# Reshaping a nanobody against a bacterial toxin

The nanobody covers a patch of strands, loops and helical residues on its target, the toxin component of a bacterial toxin-antitoxin system. This surface mixes hydrophobic side chains with acidic ones and exposed backbone.

Target sequence: MEFVFDPLKSDSSLAKHGIDFLAAQQLWNDSELLELPARTTGEPRSLVIGRIGLKHWSAVITYRDQSIRLISVRRSRPEEVELYEQF

Starting nanobody: QVQLVESGGGLVQAGGTLKLSCAASGSISSMTRMAWYRQAPGKQRELVASIYRGGVTLYADSVKGRFTISKDNAENTLYLRMNSLKPEDTAVYYCKAIYNSWVEREIYWGQGTQVTVSS

Structure prediction before any mutation:
């Protein structure tokens, strides 16, 4: 699986949220990863919700040329965790 | 309700090739992702490969470079081409399909197909 991302956004995410986009790729090791359509103009985006260790993370992604583009990553909100665990 | 039926398993010598198919009774183009899992005797079921909405693929480390997952939306069929087979690949192989929306998750499993790799 190949990922692409803006390195400056990855660095900002590490500083702000405690995870960079390299580490966030571990979300795709979660067999229960939840992928939901997100509303966008232009390219469709998805919200993915999953676990890395004991923490839940939410990422906005899009698919480009057989790669996943990571757009943003943050800790999951309580309602997102509830949705993930309900399923 | 989608039904999944696997085929293409069998007995093959080490180093050989097999192509598994998973025929779906309905459209697979709307699935959030599809995957192949396998279960060897006495072991837990493990992920082999996944294919995501954009055609992006993920492989278990043990099969990278040897296995290829693909799908044909027009035929409603998921495939697994397995090259350079090893005795350690011996397992029942299962097809899985997942549909996610904001209101529900639907998970479908096939009944499995046996792959046996002799040394």
């Amino acid at each position: 699986m190949e990922f692409v991302f803006d390195p400056l956004k990855s660095d900002s995410s590490l500083a702000k949220h405690g995870i960079d986009f390299l580490a966030a790729q571990q979300l795709w090791n979660d067999s229960e990863l939840l992928e939901l359509p997100a509303r966008t103009t232009g390219e469709p985006r998805s919200l993915v919700i999953g676990r890395i260790g004991l923490k839940h993370w939410s990422a906005v992604i899009t698919y480009r040329d057989q790669s996943i583009r990571l757009i943003s990553v943050r800790r999951s909100r309580p309602e997102e965790v509830e949705l993930y665990e309900q399923f | 309700q989608v039904q999944l039926v696997e085929s293409g398993g069998g007995l093959v010598q080490a180093g050989g090739t097999l192509k598994l198919s998973c025929a779906a009774s309905g459209s697979i183009s709307s699935m959030t992702r599809m995957a192949w899992y396998r279960q060897a005797p006495g072991k837990q079921r493990e992920l082999v490969a996944s294919i995501y909405r954009g055609g992006v693929t993920l492989y278990a480390d043990s099969v990278k470079g040897r296995f290829t997952i693909s799908k044909d939306n027009a035929e409603n069929t998921l495939y697994l081409r397995m090259n350079s087979l090893k005795p350690e690949d011996t397992a029942v192989y299962y097809c899985k399909a997942i549909y996610n929306s904001w209101v529900e998750r639907e998970i479908y499993w096939g009944q499995g197909t046996q792959v046996t790799v002799s040394s």

All structures and binding outcomes here are computed predictions, not measurements. Each variant is built on the best design so far, called the parent, and compared with it. Substitutions are always in the nanobody, which is numbered sequentially rather than by an antibody scheme.

## 1. p.Ser101Lys

Ser101, in the binding loop CDR3, grazes target Leu36 and Phe87. After p.Ser101Lys, predicted affinity falls sharply. The nanobody cannot be placed reliably, so its new contacts are unknown; a long, charged side chain may suit these hydrophobic neighbors poorly.

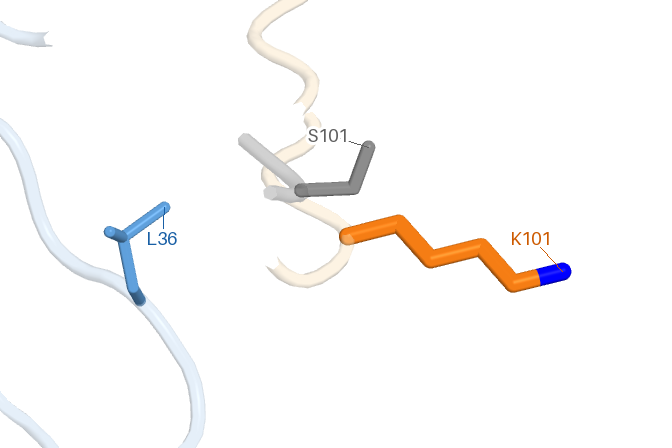
Close-up of p.Ser101Lys near target Leu36, with the old side chain gray, the new one orange and the target's residues blue. Dashes in these pictures mark polar contacts in a single prediction; some don't hold up in repeat predictions, and the text doesn't count them.

## 2. p.Thr32Arg + p.Val103Ile

Thr32 in CDR1 rests against target Glu35, while Val103 in CDR3 brushes target Phe87. Together, the substitutions badly hurt predicted binding. No dependable pose emerges. Arginine may crowd the site, but its effect is not isolated.

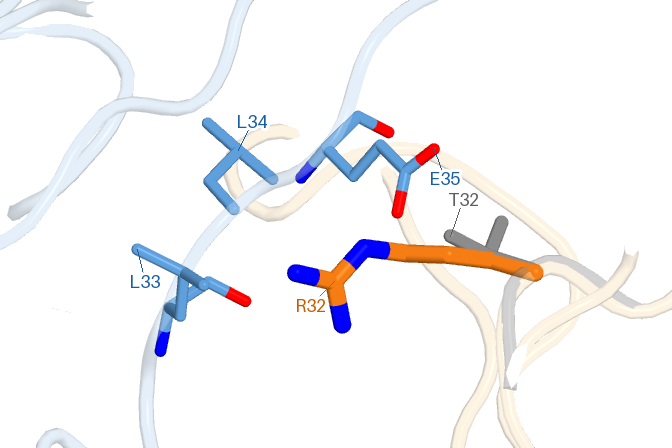
p.Thr32Arg, overlaid on the parent's pose, beside target Leu33, Leu34 and Glu35.

## 3. p.Arg53Asn + p.Leu58Val

In CDR2, Arg53 lies against target Tyr63 and Leu58 against target Met1. This variant shows far poorer predicted binding. Its placement is uncertain, and either substitution could be responsible.

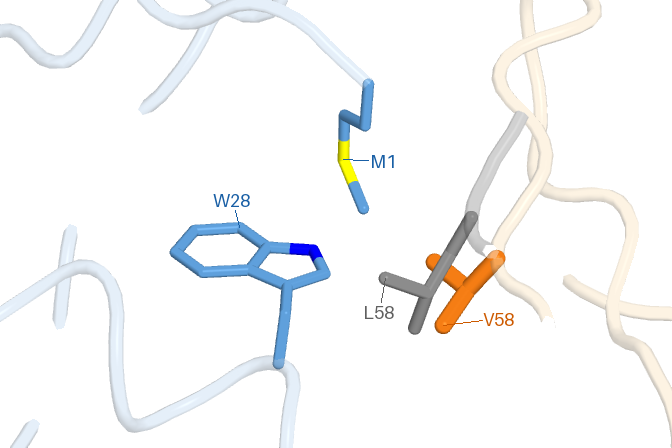
p.Leu58Val beside target Met1 and Trp28.

## 4. p.Arg33Tyr + p.Val56Tyr

Arg33 in CDR1 hydrogen-bonds to the backbone of target Ser31 and Leu33. Val56 in CDR2 nestles among target Met1, Tyr63, Gln66, Ser67 and Ile68. The change seems to hurt modelled binding greatly. No clear pose remains; lost hydrogen bonds and crowding are both plausible causes.

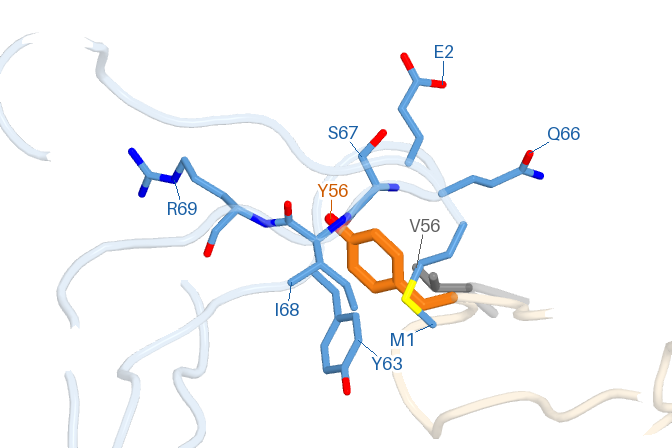
p.Val56Tyr, overlaid on the parent's pose, among target Met1, Tyr63, Gln66 and Ile68.

## 5. p.Val56Trp

Now Val56 changes alone, in its niche between target Met1, Tyr63 and Ile68. The substitution severely weakens predicted affinity. The complex is no longer well defined, probably because a space that fits valine cannot hold an indole ring.

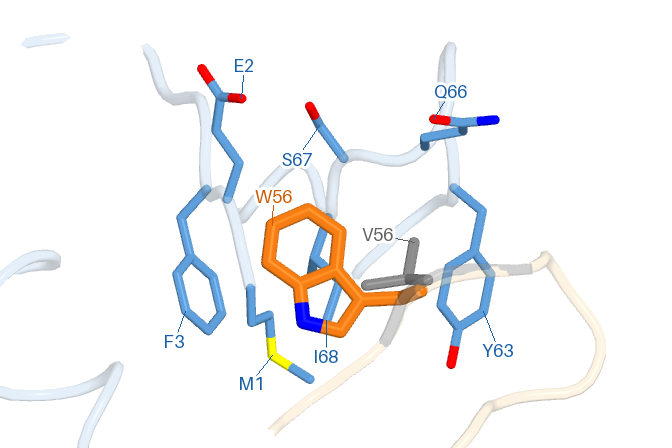
p.Val56Trp, overlaid on the parent's pose, among target Met1, Tyr63 and Ile68.

## 6. p.Tyr52Leu + p.Ser101Phe

Tyr52 in CDR2 presses against target Met1, Trp28 and Tyr63; Ser101 skims target Leu36 and Phe87. The pair strongly impairs computed binding. No trustworthy pose shows whether removing one ring or adding another is to blame.

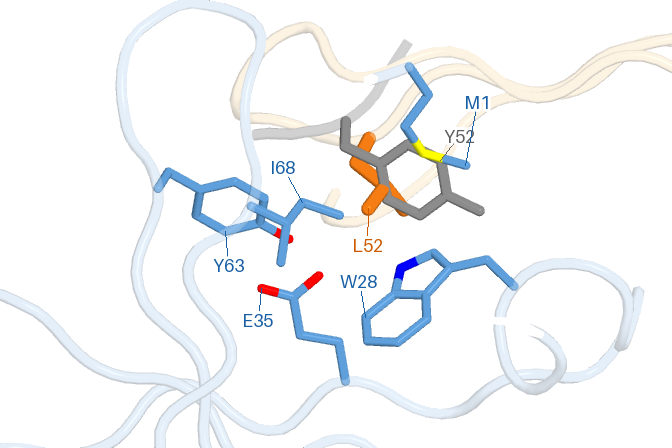
p.Tyr52Leu with target Met1, Trp28 and Tyr63.

## 7. p.Leu58Met + p.Ser101Glu

Leu58 contacts target Met1, and Ser101 sits at the edge of target Leu36 and Phe87. After these substitutions, a large loss in affinity is expected. The pose is unresolved. Position 101 may dislike bulk or charge, as lysine suggested, though methionine could contribute.

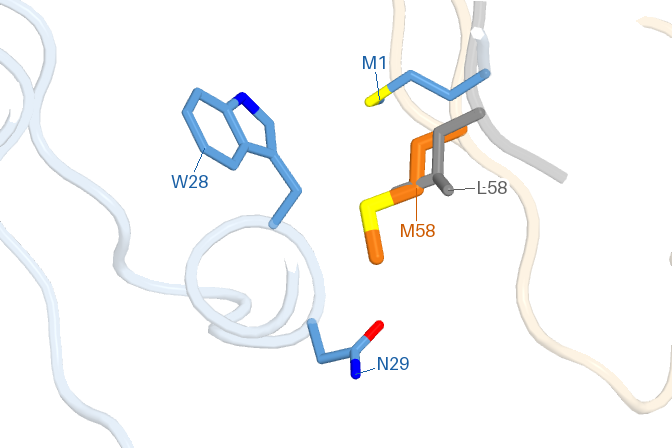
p.Leu58Met near target Met1, Trp28 and Asn29.

## 8. p.Trp102Met

Consider Trp102 in CDR3, which packs against target Leu36, Pro37, Leu47 and Leu83 and hydrogen-bonds to the Pro37 backbone. Methionine here greatly hurts predicted binding. No settled pose is found, plausibly because methionine supplies neither the broad ring nor its hydrogen-bond donor.

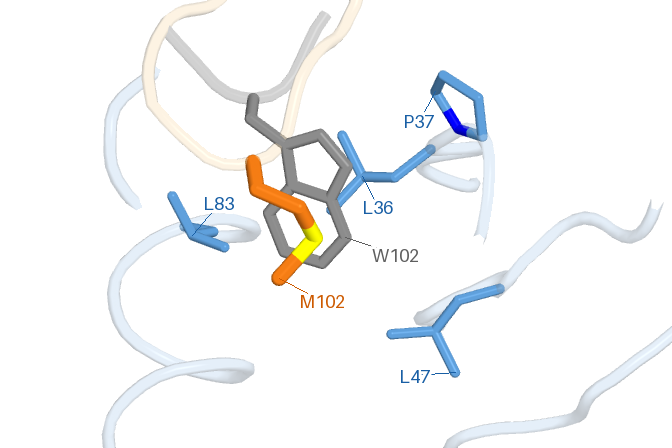
p.Trp102Met among target Leu36, Pro37, Leu47 and Leu83.

## 9. p.Tyr52Thr + p.Trp102Val

Tyr52 covers the target patch around Trp28, and Trp102 the one around Pro37. The variant shows much poorer modelled binding. Its position is indeterminate; short, branched side chains probably cannot fill the space these rings occupy.

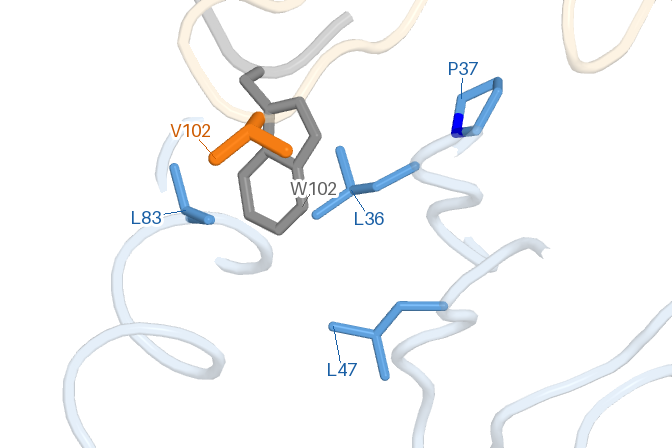
p.Trp102Val among target Leu36, Pro37, Leu47 and Leu83.

## 10. p.Asn100Tyr

Asn100 in CDR3 touches target Leu34 and hydrogen-bonds to the Glu35 backbone. The change appears to hurt predicted binding badly. Tyrosine packs against target Leu34, Glu35 and Phe87, but the hydrogen bond disappears, as does that from nanobody Arg105 to the target's Glu32 backbone. Extra packing apparently cannot replace those bonds.

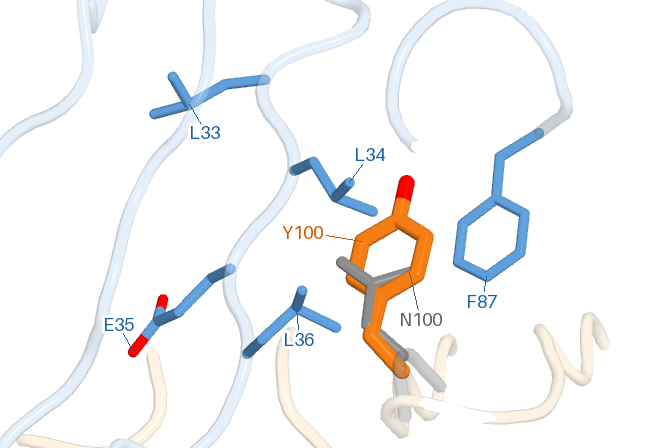
p.Asn100Tyr with target Leu34, Glu35 and Phe87.

## 11. p.Glu106Lys

Glu106 in CDR3 has no lasting contact with the target. Reversing its charge improves predicted affinity, and this variant becomes the parent. Lysine makes no lasting contact either, so contacts do not explain the gain. Longer-range attraction to the acidic surface is one possibility.

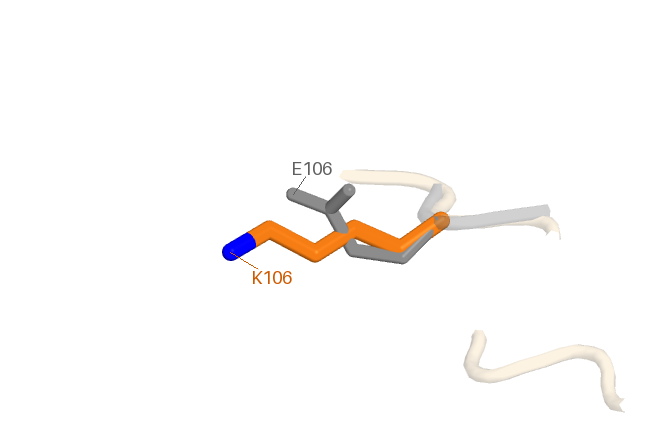
p.Glu106Lys, with no target residue close enough to draw.

## 12. p.Gly54Ala

Gly54 in CDR2 lightly touches target Tyr63 and Gln66. Adding a methyl group impairs computed binding. Alanine grazes only Tyr63. Nanobody Tyr52 and Val56 lose their packing with target Met1, while Leu58 picks up target Glu2 and Trp28, suggesting that the loop settles differently.

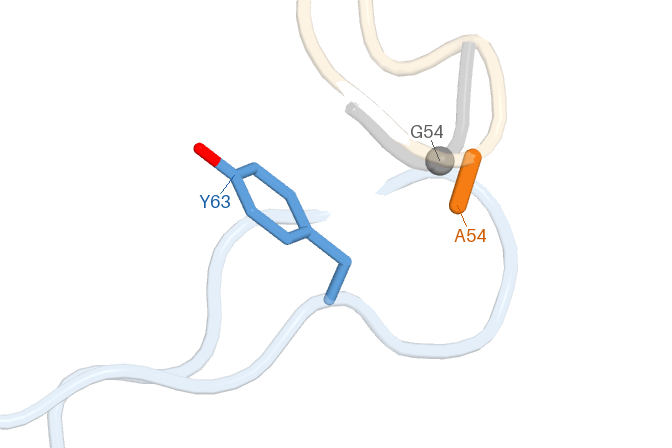
p.Gly54Ala beside target Tyr63.

## 13. p.Arg33Tyr + p.Arg105Asn

Arg33 bonds to the target backbone at Ser31 and Leu33. Arg105 in CDR3 forms a salt bridge with target Glu32 and leans on Phe87. After both are replaced, predicted affinity drops steeply. No reliable pose survives, perhaps because the nanobody loses its polar hold on this acidic loop.

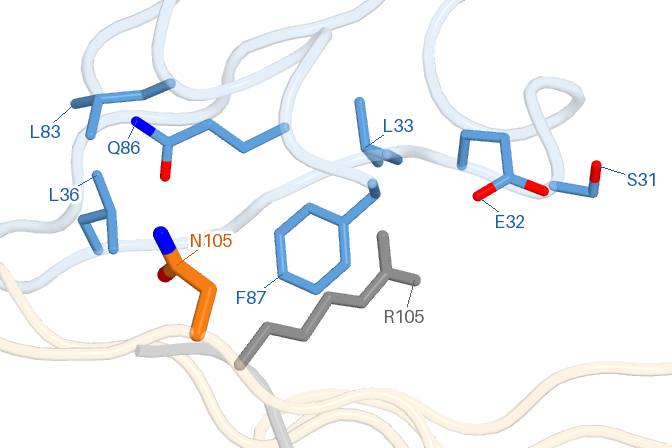
p.Arg105Asn near target Glu32, Leu33 and Phe87.

## 14. p.Arg33Lys

Take Arg33 alone, with its bonds to the backbone of target Ser31 and Leu33. Lysine hurts predicted binding. It holds no steady contact, and nanobody Tyr52 loses its packing against target Trp28. Positive charge seems insufficient without arginine's reach and branched hydrogen-bonding tip.

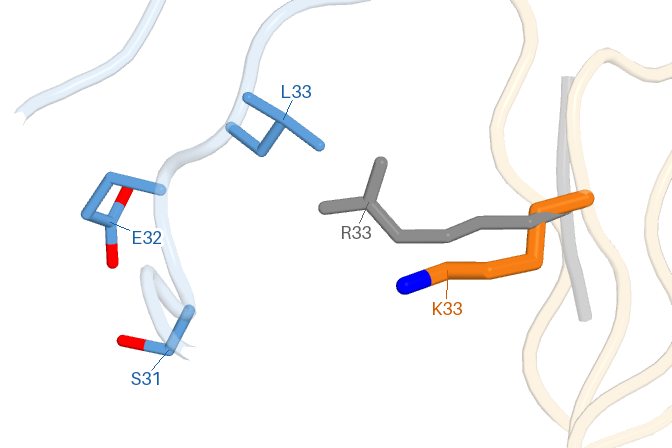
p.Arg33Lys beside target Ser31, Glu32 and Leu33.

## 15. p.Asn100Asp

Asn100 rests on target Leu34 and bonds to the Glu35 backbone. The p.Asn100Asp variant shows better predicted binding and becomes the parent. Aspartate keeps these contacts, and nanobody Arg105 gains packing against target Leu34. Unlike tyrosine, aspartate preserves the original shape, and it may accept the backbone hydrogen bond more strongly.

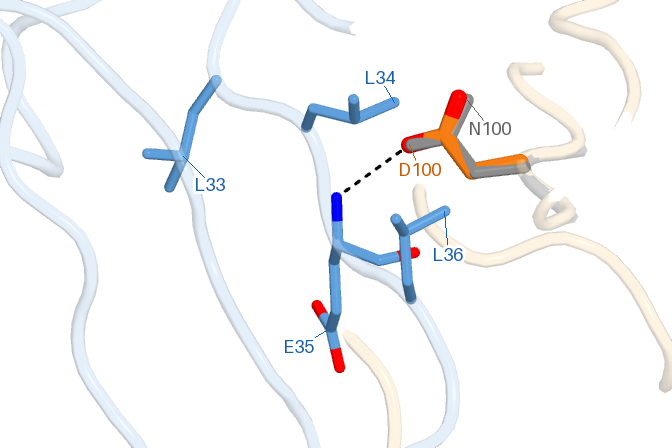
p.Asn100Asp alongside target Leu34 and Glu35.

## 16. p.Val103Tyr

Val103 only just reaches target Phe87. The change seems to do little to modelled binding, so the parent stays. Tyrosine's contact is equally faint, suggesting that its ring lies mostly outside the interface.

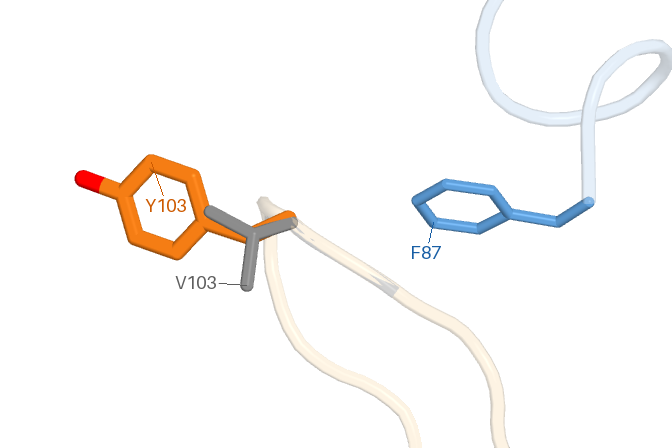
p.Val103Tyr near target Phe87.

## 17. p.Arg53Gly + p.Leu58Lys

Arg53 meets target Tyr63, and Leu58 meets target Met1. This pair improves predicted affinity and is carried forward. Gly53 scarcely reaches Tyr63, while Lys58 keeps the Met1 packing and adds a hydrogen bond to the target's Trp28 backbone. Neither valine nor methionine, tried earlier, has a side chain that could donate that bond. It may explain the gain, but glycine's flexibility could also matter.

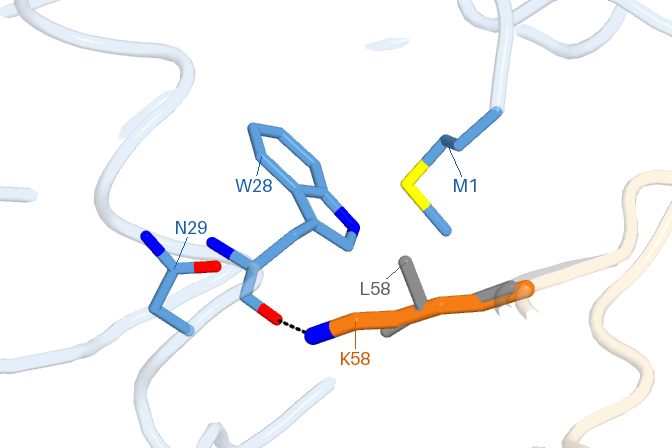
p.Leu58Lys with target Met1, Trp28 and Asn29.

## 18. p.Arg105Leu

In this parent, Arg105 bonds to the backbone of target Glu32 and Leu33, forms a salt bridge with Glu32, and lies against Leu34 and Phe87. Leucine severely impairs computed binding. It retains the packing, and nanobody Asp100 gains packing with target Glu35, but the arginine's polar contacts vanish. These probably account for much of its value.

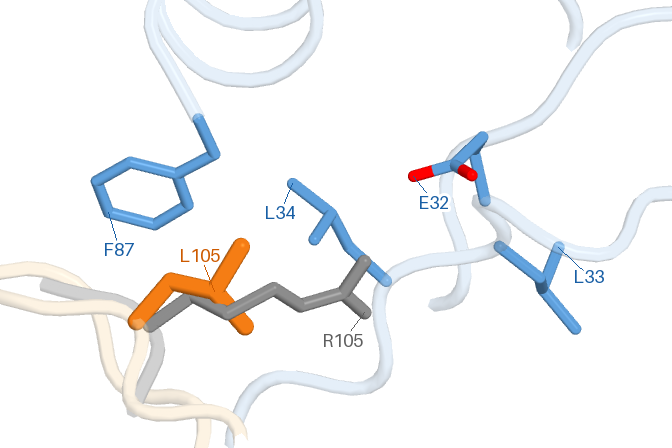
p.Arg105Leu among target Glu32, Leu33, Leu34 and Phe87.

## 19. p.Val103Glu

Val103 makes glancing contact with target Phe87. After p.Val103Glu, expected affinity is about level with the parent, which is retained. Glutamate also just brushes Phe87, consistent with a tolerant position at the rim.

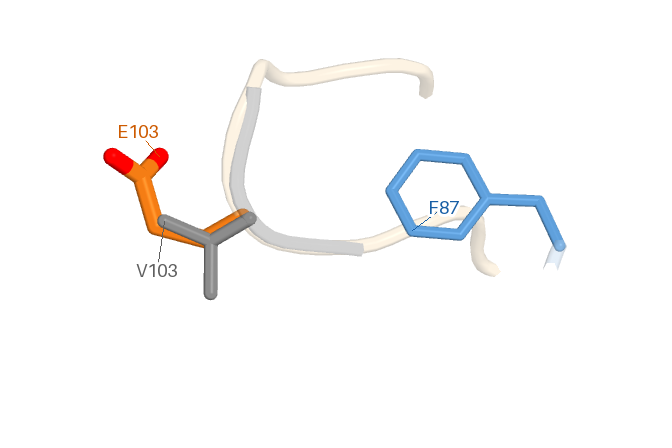
p.Val103Glu near target Phe87.

## The resulting design

The best design carries p.Arg53Gly + p.Leu58Lys + p.Asn100Asp + p.Glu106Lys. Its predicted binding is far better than the starting nanobody's, and its interface is modelled with confidence.

Final sequence: QVQLVESGGGLVQAGGTLKLSCAASGSISSMTRMAWYRQAPGKQRELVASIYGGGVTKYADSVKGRFTISKDNAENTLYLRMNSLKPEDTAVYYCKAIYDSWVERKIYWGQGTQVTVSS

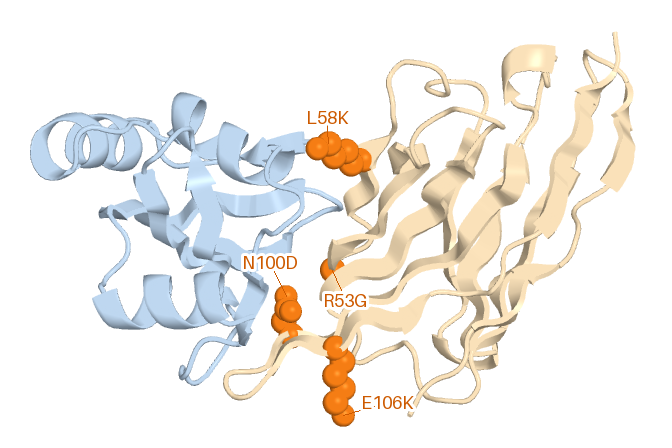
The final complex, with the target pale blue, the nanobody pale orange and side chains that differ from the start as orange spheres.

## What this target wants from a binder

The predictions favor hydrophobic packing combined with hydrogen bonds to exposed target backbone. Nanobody Trp102 supplies a broad ring for the patch around target Pro37. Compact Val56 and aromatic Tyr52 cover the region around target Met1 and Tyr63, although Tyr52 is never changed alone.

For polar contacts, they favor arginine at nanobody positions 33 and 105, facing the target's Glu32 loop, and a small acceptor, preferably aspartate, at 100. Lysine at 58 is favored together with glycine at 53, and lysine at 106 helps without steady contact. Position 103 tolerates aromatic or acidic side chains with no clear benefit.

The predictions argue against enlarging nanobody Gly54, adding bulky rings at 56 or 100, and replacing Arg33, Trp102 or Arg105. Position 101 is best kept small, though only lysine is tried there on its own.